# A helical minibinder on ribosomal protein L22

The binder covered a largely loop-built surface of the 60S ribosomal protein L22 from Pezizomycotina, where aromatic and aliphatic side chains lay among acidic and polar ones.

Target sequence: MAPATKKSGAAAKKGQKVTKKFIINCSQPVNDKIFDIQAFEKFLHDRIKVEGRTGNLGDTVAISQQGDGKIEVIAHQEFSGRYLKYLTKKFLKKQQLRDWLRVVSTSKGVYELRFFNVVNDEAEDDDE

Starting binder, 63 residues: DEELEEFLKNLEILFRILAIFIRRLRNSAGASREEREKQIRMIKKALKRIMEAVYEIEEAANQ

Modelled complex:
């Protein structure tokens, strides 16, 4: 009995895929008392889509605070850092903080909320 | 009334942001001219946003 040619169709199985970990460091604006990290955690919980639906994270995506102004996101399915960065920027805009804070990738899977850096070399100069 | 409270909270946050950039400018004695000009631009932007927020509060309070 020859082994059948199979497509790798088991991609949907929970816990069989690469688990990705993301950190969003919000410590600076939290310490300055301009950022509500609990509201941000709730926003992510409500906005991250799993299976095309928001608010349905279950065991697939876990969001927790690590203390010291950091949010940890653990995804047990395909989940892009770009999507997380997009949602973070959307929250900043909703809170009217987008003019003051940038979402910077400091390393793979790690993002930080930073005020405008005094030394900018190619930042957008959109003053509105 | 809940809308008004949200606008007041936003105004308080804007004043904190203004204070942050004022402090950065005060502490920039050794910084380049470009760096100081950017801090001043951020202060101007914060003041503009504060004035906009005051108009929103005025409208909400007159409702």
């Amino acid at each position: 009995m020859a082994p059948a040619t199979k497509k790798s169709g088991a991609a949907a199985k929970k816990g069989q895929k690469v688990t990705k970990k993301f950190i969003i460091n919000c410590s600076q604006p939290v310490n300055d008392k301009i950022f509500d990290i609990q509201a941000f955690e709730k926003f992510l919980h409500d906005r991250i889509k799993v299976e095309g639906r928001t608010g349905n994270l279950g065991d697939t995506v876990a969001i927790s605070q690590q203390g010291d102004g950091k949010i940890e996101v653990i995804a047990h399915q395909e989940f892009s850092g770009r999507y997380l960065k997009y949602l973070t920027k959307k929250f900043l805009k909703k809170q009217q903080l987008r003019d003051w804070l940038r979402v910077v990738s400091t390393s793979k899977g790690v993002y930080e909320l930073r005020f405008f850096n005094v030394v900018n070399d190619e930042a957008e100069d959109d003053d509105e | 009334d809940e809308e008004l409270e949200e606008f007041l909270k936003n105004l308080e946050i804007l004043f904190r942001i203004l204070a942050i950039f004022i402090r950065r400018l005060r502490n920039s004695a050794g910084a380049s001219r470009e760096e100081r000009e950017k801090q001043i631009r951020m202060i101007k932007k914060a003041l503009k946003r504060i004035m906009e927020a005051v108009y929103e509060i005025e409208e909400a309070a007159n409702q």

Binder helix 1 ran past target D32, K33 and I34 toward F115, helix 2 lay over target D99, F116 and V118, and both met target W100. All structures and binding changes here came from computational prediction of each mutant's interface, with nothing measured. Each mutant was made from the working design, the best so far, and residues belong to the binder unless assigned to the target.

## Along the target's F115 to V119 stretch

K38F replaced a helix 2 lysine that rested against target F116. The predicted binding outlook was positive, and this became the working design. The ring spanned target F116, N117 and V118, a broader contact that probably outweighed the loss of R24's hydrogen bond to the target F116 backbone.

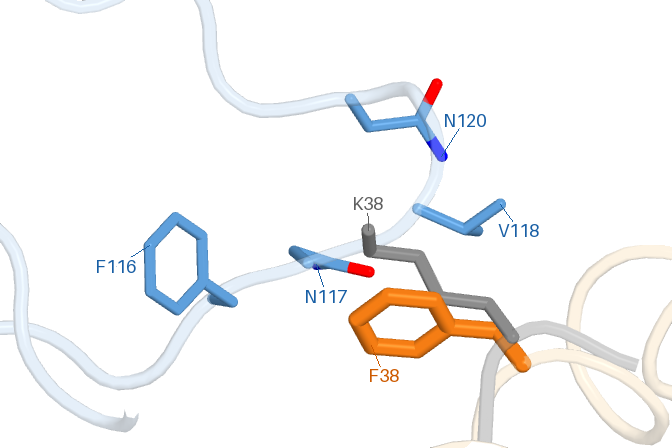
K38F, with the old side chain gray, the new one orange, and target F116, N117, V118 and N120 blue. These views use one predicted model apiece and draw its polar contacts as dashes; the text counts only contacts that most of the models share.

R16P and E35K came together. On helix 1, R16 had lain against target K33 and I34 and hydrogen-bonded to the former's backbone; on helix 2, E35 had touched target V118. The prediction flagged the pair as probably looser than the working design. P16 kept only target I34, and K35 made glancing contacts. Proline cannot donate that bond and strains helices, though its effect was not isolated.

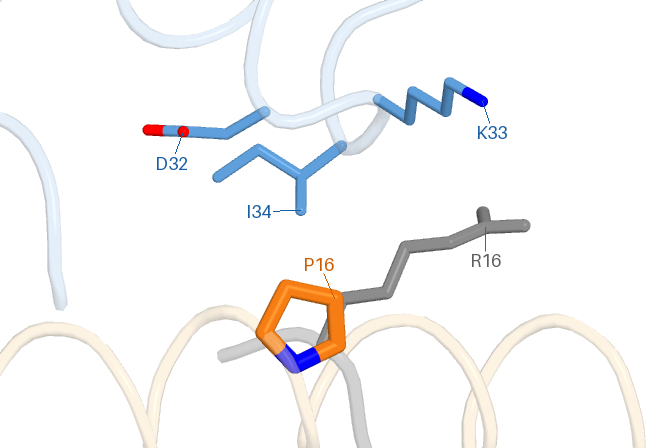
R16P beside target D32, K33 and I34.

E34R reversed a helix 2 charge that just grazed target V118. Evaluated for predicted binding, it was called neutral and was not kept. Arginine leaned more fully on that valine, apparently to little benefit.

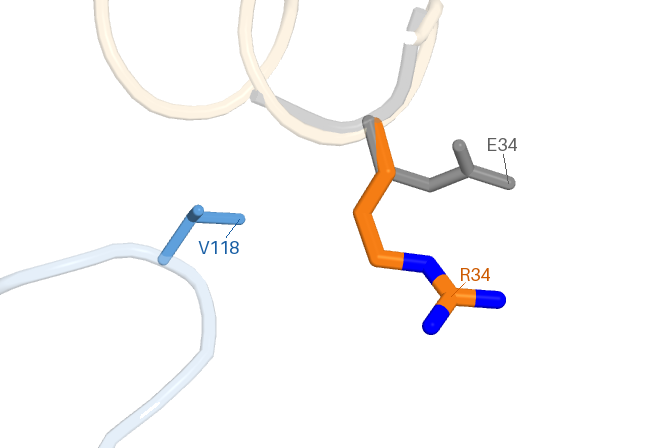
E34R beside target V118.

N10F, I20H and E35Y altered both helices. N10 had brushed target Q96, I20 had covered target D32 and F115, and E35 had met target V118. Their modelled effect was a tighter hold, and all three were carried forward. F10 settled against target Q96, H20 retained target F115, and Y35 skimmed target N117 and V118. Nearby, I17 reached target F115, F38 reached target V119, and R24 traded target F115 for a hydrogen bond to target N117, while R49 lost its salt bridge to target D99. No single mutation could take the credit.

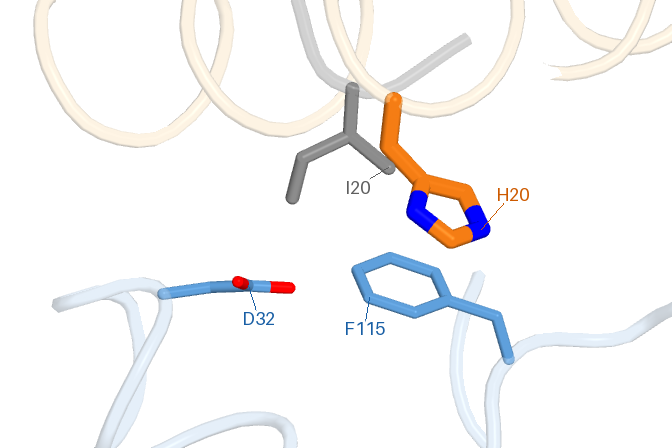
I20H with target D32 and F115.

## Around target W100 and its flanks

K45V changed a helix 2 lysine that lay across target D99 and W100, forming a salt bridge with the aspartate. This mutant was expected to associate less readily than the working design. Valine retained only target W100. R49 picked up a bridge to target D99, but that seemingly did not compensate.

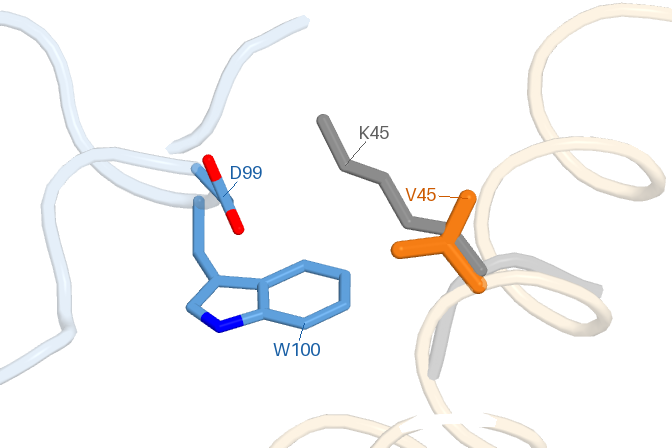
K45V with target D99 and W100.

The next mutant combined I13W, F38V and R41Y. I13 had sat on target I34, F38 had spanned target F116 through V119, and R41 had grazed target V119. The computed verdict on binding was much worse. W13 added a backbone hydrogen bond to target I34 and reached target Q96 and L97, but F10, R16 and I17 each lost a contact. V38 let go of target F116 and N117, and Y41 found no lasting partner. Crowding along helix 1 and thinner coverage at 38 may both have contributed.

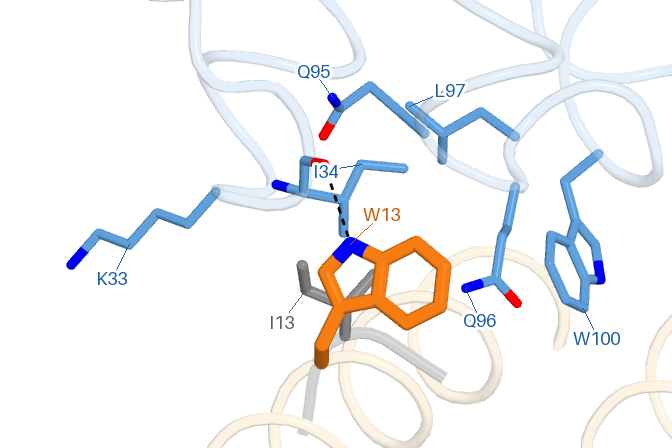
I13W among target K33, I34, Q95, Q96, L97 and W100.

R41P changed only the helix 2 arginine at the edge of target V119. Its predicted binding outlook was negative. Proline made no stable contact, and Q39 lost a hydrogen bond to the target N117 backbone, suggesting a local disturbance of the helix.

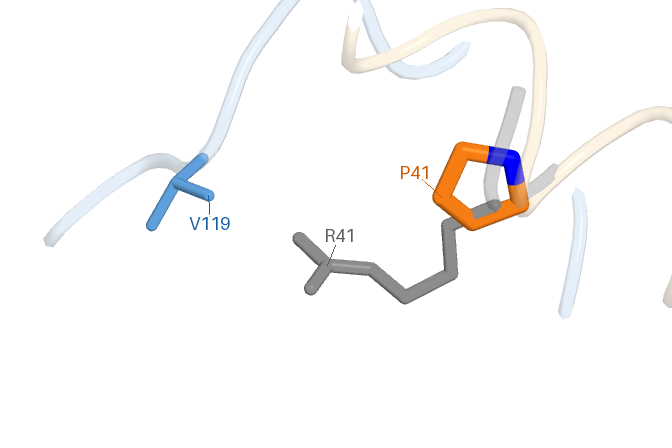
R41P near target V119.

I17E and F38Q replaced the isoleucine touching target I34, W100 and F115 and the ring covering target F116 through V119. They were flagged as probably far looser in the prediction. The binder could not be placed reliably, so no new contacts could be read. Putting charged and polar groups onto hydrophobic surface was a plausible cause.

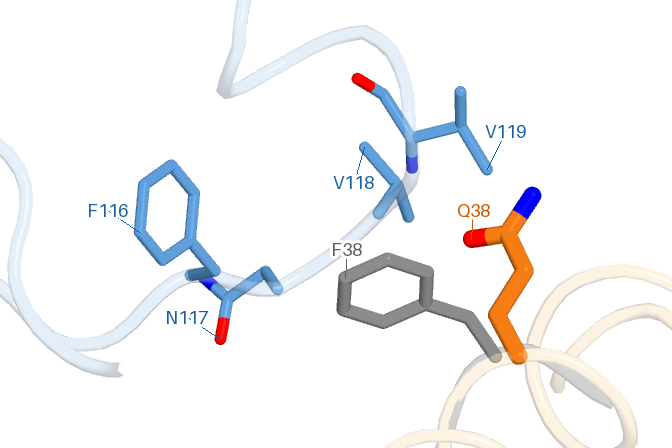
F38Q, laid onto the earlier design's pose, with target F116, N117, V118 and V119.

## The rim and positions off the interface

Q39N, A53I and Y55D all fell on helix 2. Q39 had hydrogen-bonded to the target N117 backbone, while the other two had no persistent contact. When binding was modelled, the call was neutral, and the working design stayed. None of the new residues engaged the target, so the glutamine's bond looked dispensable, at least in this combination.

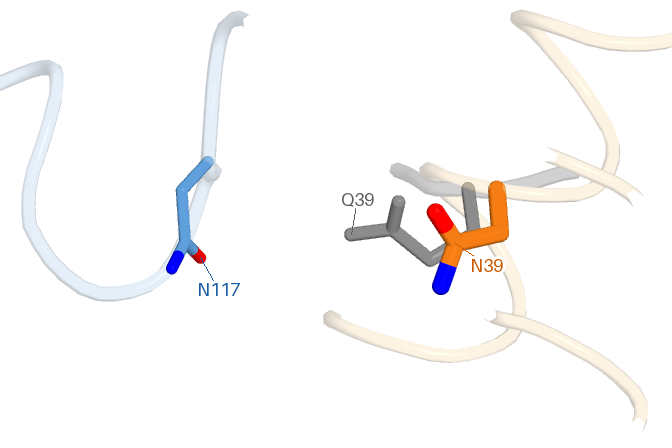
Q39N beside target N117.

H20V and A29G changed the histidine on target F115 and a loop alanine off the interface. The computed hold was neither tighter nor looser, and neither was kept. V20 touched target D32 and F115, while R41 and R49 gained salt bridges to target E122 and D99, respectively. Exposed ion pairs often return little energy, which might explain the tie.

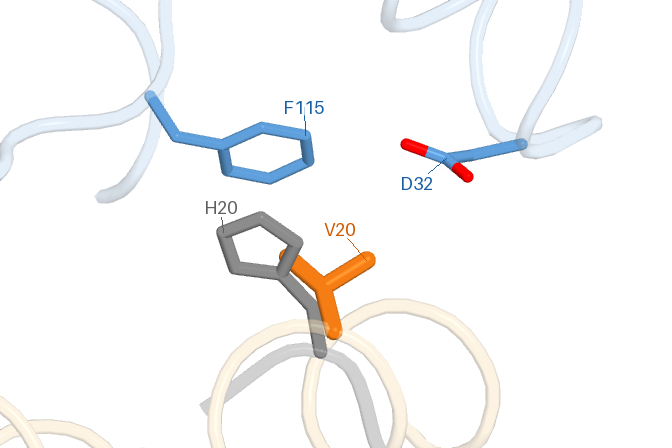
H20V with target D32 and F115.

F10W and R41E altered the ring on target Q96 and the arginine brushing target V119. The mutant was predicted to associate less readily. W10 extended to target L97, while E41 had no steady partner. Glutamate may have been unwelcome near the target's acidic tail, but the bulkier ring could also have been responsible.

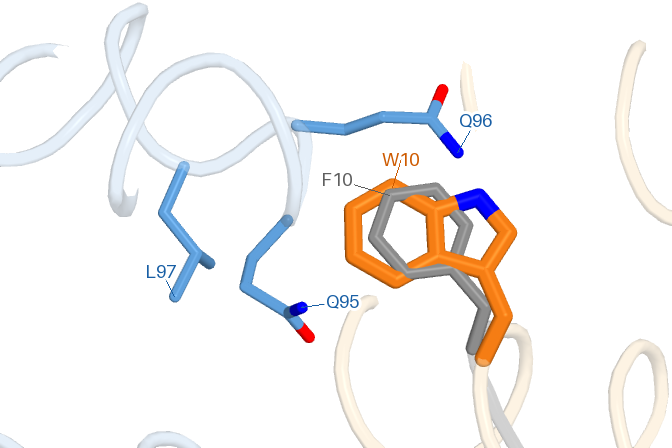
F10W beside target Q95, Q96 and L97.

L47V shortened a helix 2 leucine with no lasting target contact. The verdict on predicted binding was steady, and leucine stayed. Valine was likewise out of reach, presumably why little changed.

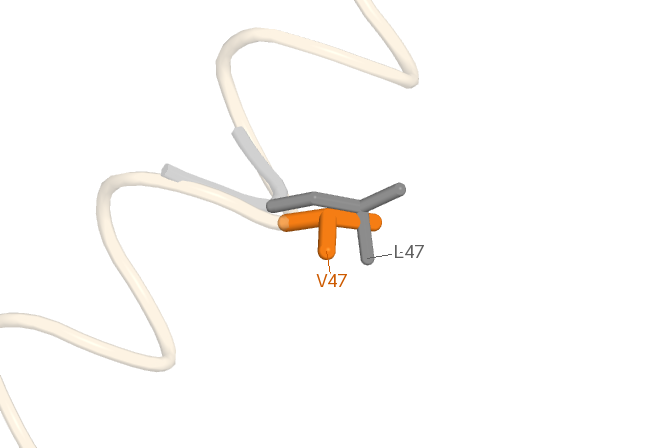
L47V, with no target residue close enough to draw.

## The target's K33 and D99 loops

R16A replaced the arginine that lay along target K33 and I34 and bonded to the backbone there. The modelled binding outlook was negative. Alanine only grazed target D32 and I34, and I17 lost target F115. Since alanine suits helices, this pointed to a role for arginine's reach and hydrogen bond, apart from any strain proline had caused.

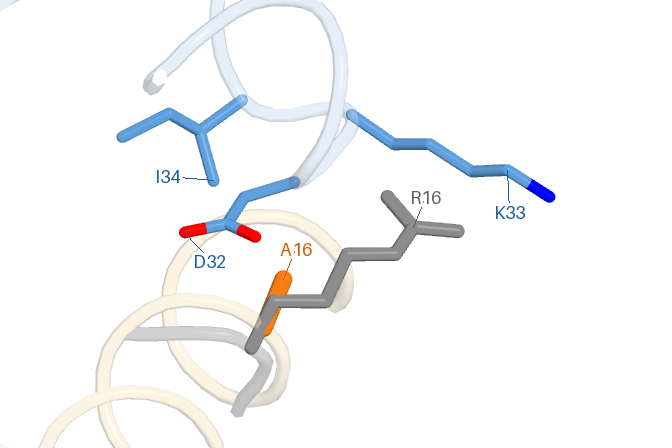
R16A with target D32, K33 and I34.

K45F revisited the lysine resting on target W100 and paired with target D99. The calculation flagged it as probably looser. Phenylalanine touched both but could not form the salt bridge, and R49 gave up a hydrogen bond to target Q96 while pairing with target D99. Together with K45V, this suggested that packing here could not substitute for charge.

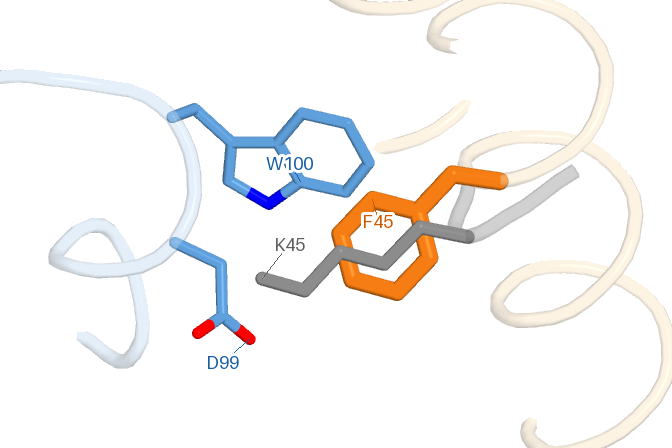
K45F against target D99 and W100.

H20E, K45I and R49S changed residues that had met, in turn, target F115, target D99 and W100, and target Q96. Evaluated for predicted binding, the set was called strongly unfavorable. No trustworthy bound arrangement emerged. Removing both possible cationic partners of target D99, while adding an acid near target D32, may have spoiled the charge match.

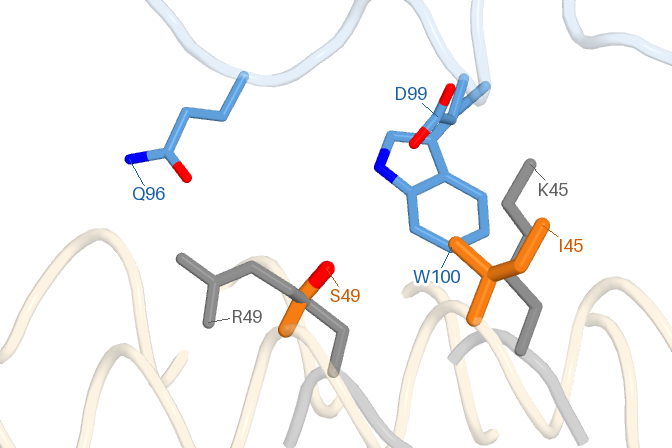
K45I and R49S with target Q96, D99 and W100.

## Beside target F116 and N117

R24L replaced the helix 1 arginine hydrogen-bonded to target N117. The expected hold was neither tighter nor looser, so arginine remained. Leucine merely brushed the asparagine; new salt bridges from R41 to target E122 and from R49 to target D99 perhaps offset the lost bond.

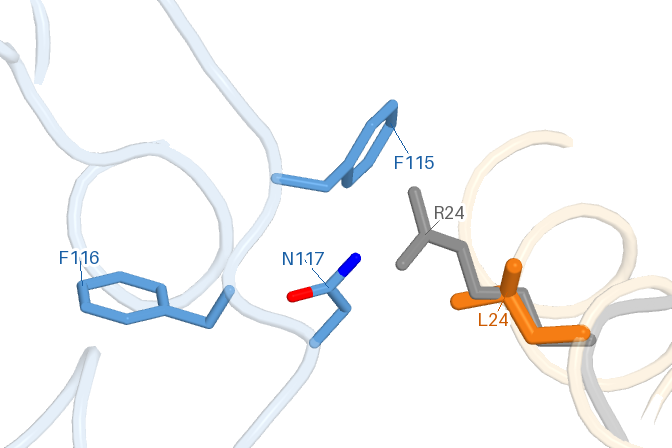
R24L near target F115, F116 and N117.

F21Y and R33K changed a helix 1 ring lying on target W100 and F115 and a helix 2 arginine off the interface. This mutant was predicted to associate more readily and became the working design. Y21 lay against target F115 and F116 and hydrogen-bonded to the latter's backbone, while the binder's K33 stayed disengaged. Tyrosine's hydroxyl was the likelier cause, although the two were never separated.

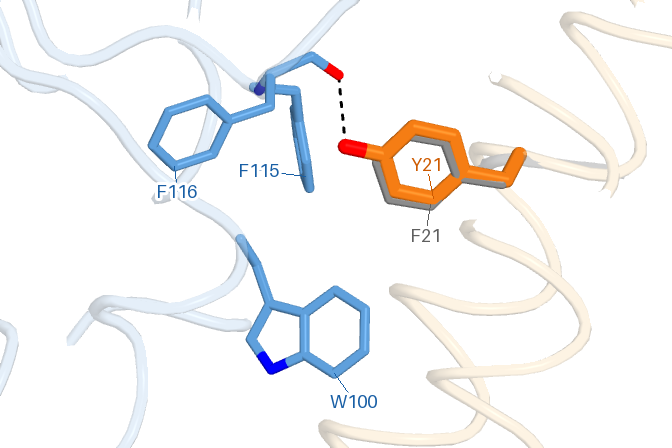
F21Y with target W100, F115 and F116.

R16Q, F38L and K45A involved the arginine on target K33 and I34, the ring now covering target F116 through V119 plus E122, and the lysine on target D99 and W100. The verdict on computed binding was much worse, and the working design stood. Q16 kept only target I34, L38 only target N117 and V118, and A45 only target W100. Losing a hydrogen bond, aromatic packing and a salt bridge together probably accounted for the size of the drop.

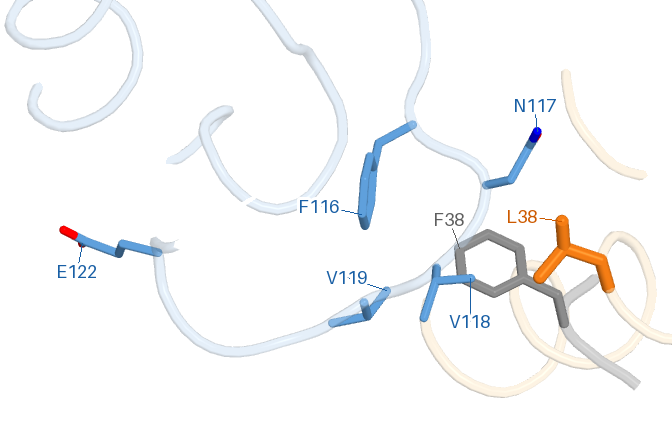
F38L with target F116, N117, V118, V119 and E122.

## What this surface wanted

The best design carried N10F, I20H, F21Y, R33K, E35Y and K38F. It was predicted to bind far better than the start, with a confidently modelled interface.

Final sequence: DEELEEFLKFLEILFRILAHYIRRLRNSAGASKEYREFQIRMIKKALKRIMEAVYEIEEAANQ

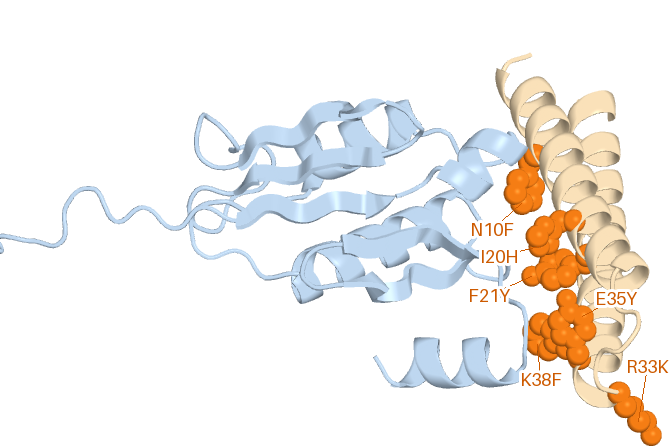
The final complex, with the target pale blue, the binder pale orange, and side chains that differ from the start as orange spheres.

The predictions favored a design with a hydrophobic center, I13 and I17 on target I34 and I17, M42 and A46 around target W100, though none of these was varied alone. Single mutations gave the firmest preferences: an aromatic ring at 38 across target F116 through V119, a long hydrogen-bond donor such as arginine at 16 for the target K33 backbone, and a positive lysine at 45 for target D99. Tyrosine at 21, reaching the target F116 backbone, was favored only in combination, as were F10, H20 and Y35.

Positions 24, 34, 39 and 47 tolerated the substitutions tried, and extra rim contacts did not reliably help. The predictions disfavored proline in the helices, a truncated side chain at 16 and hydrophobic replacements at 45. On the less certain evidence of combined mutations, they also disfavored tryptophan at 10 or 13, smaller or polar residues at 38, and acids at 17, 20 or 41.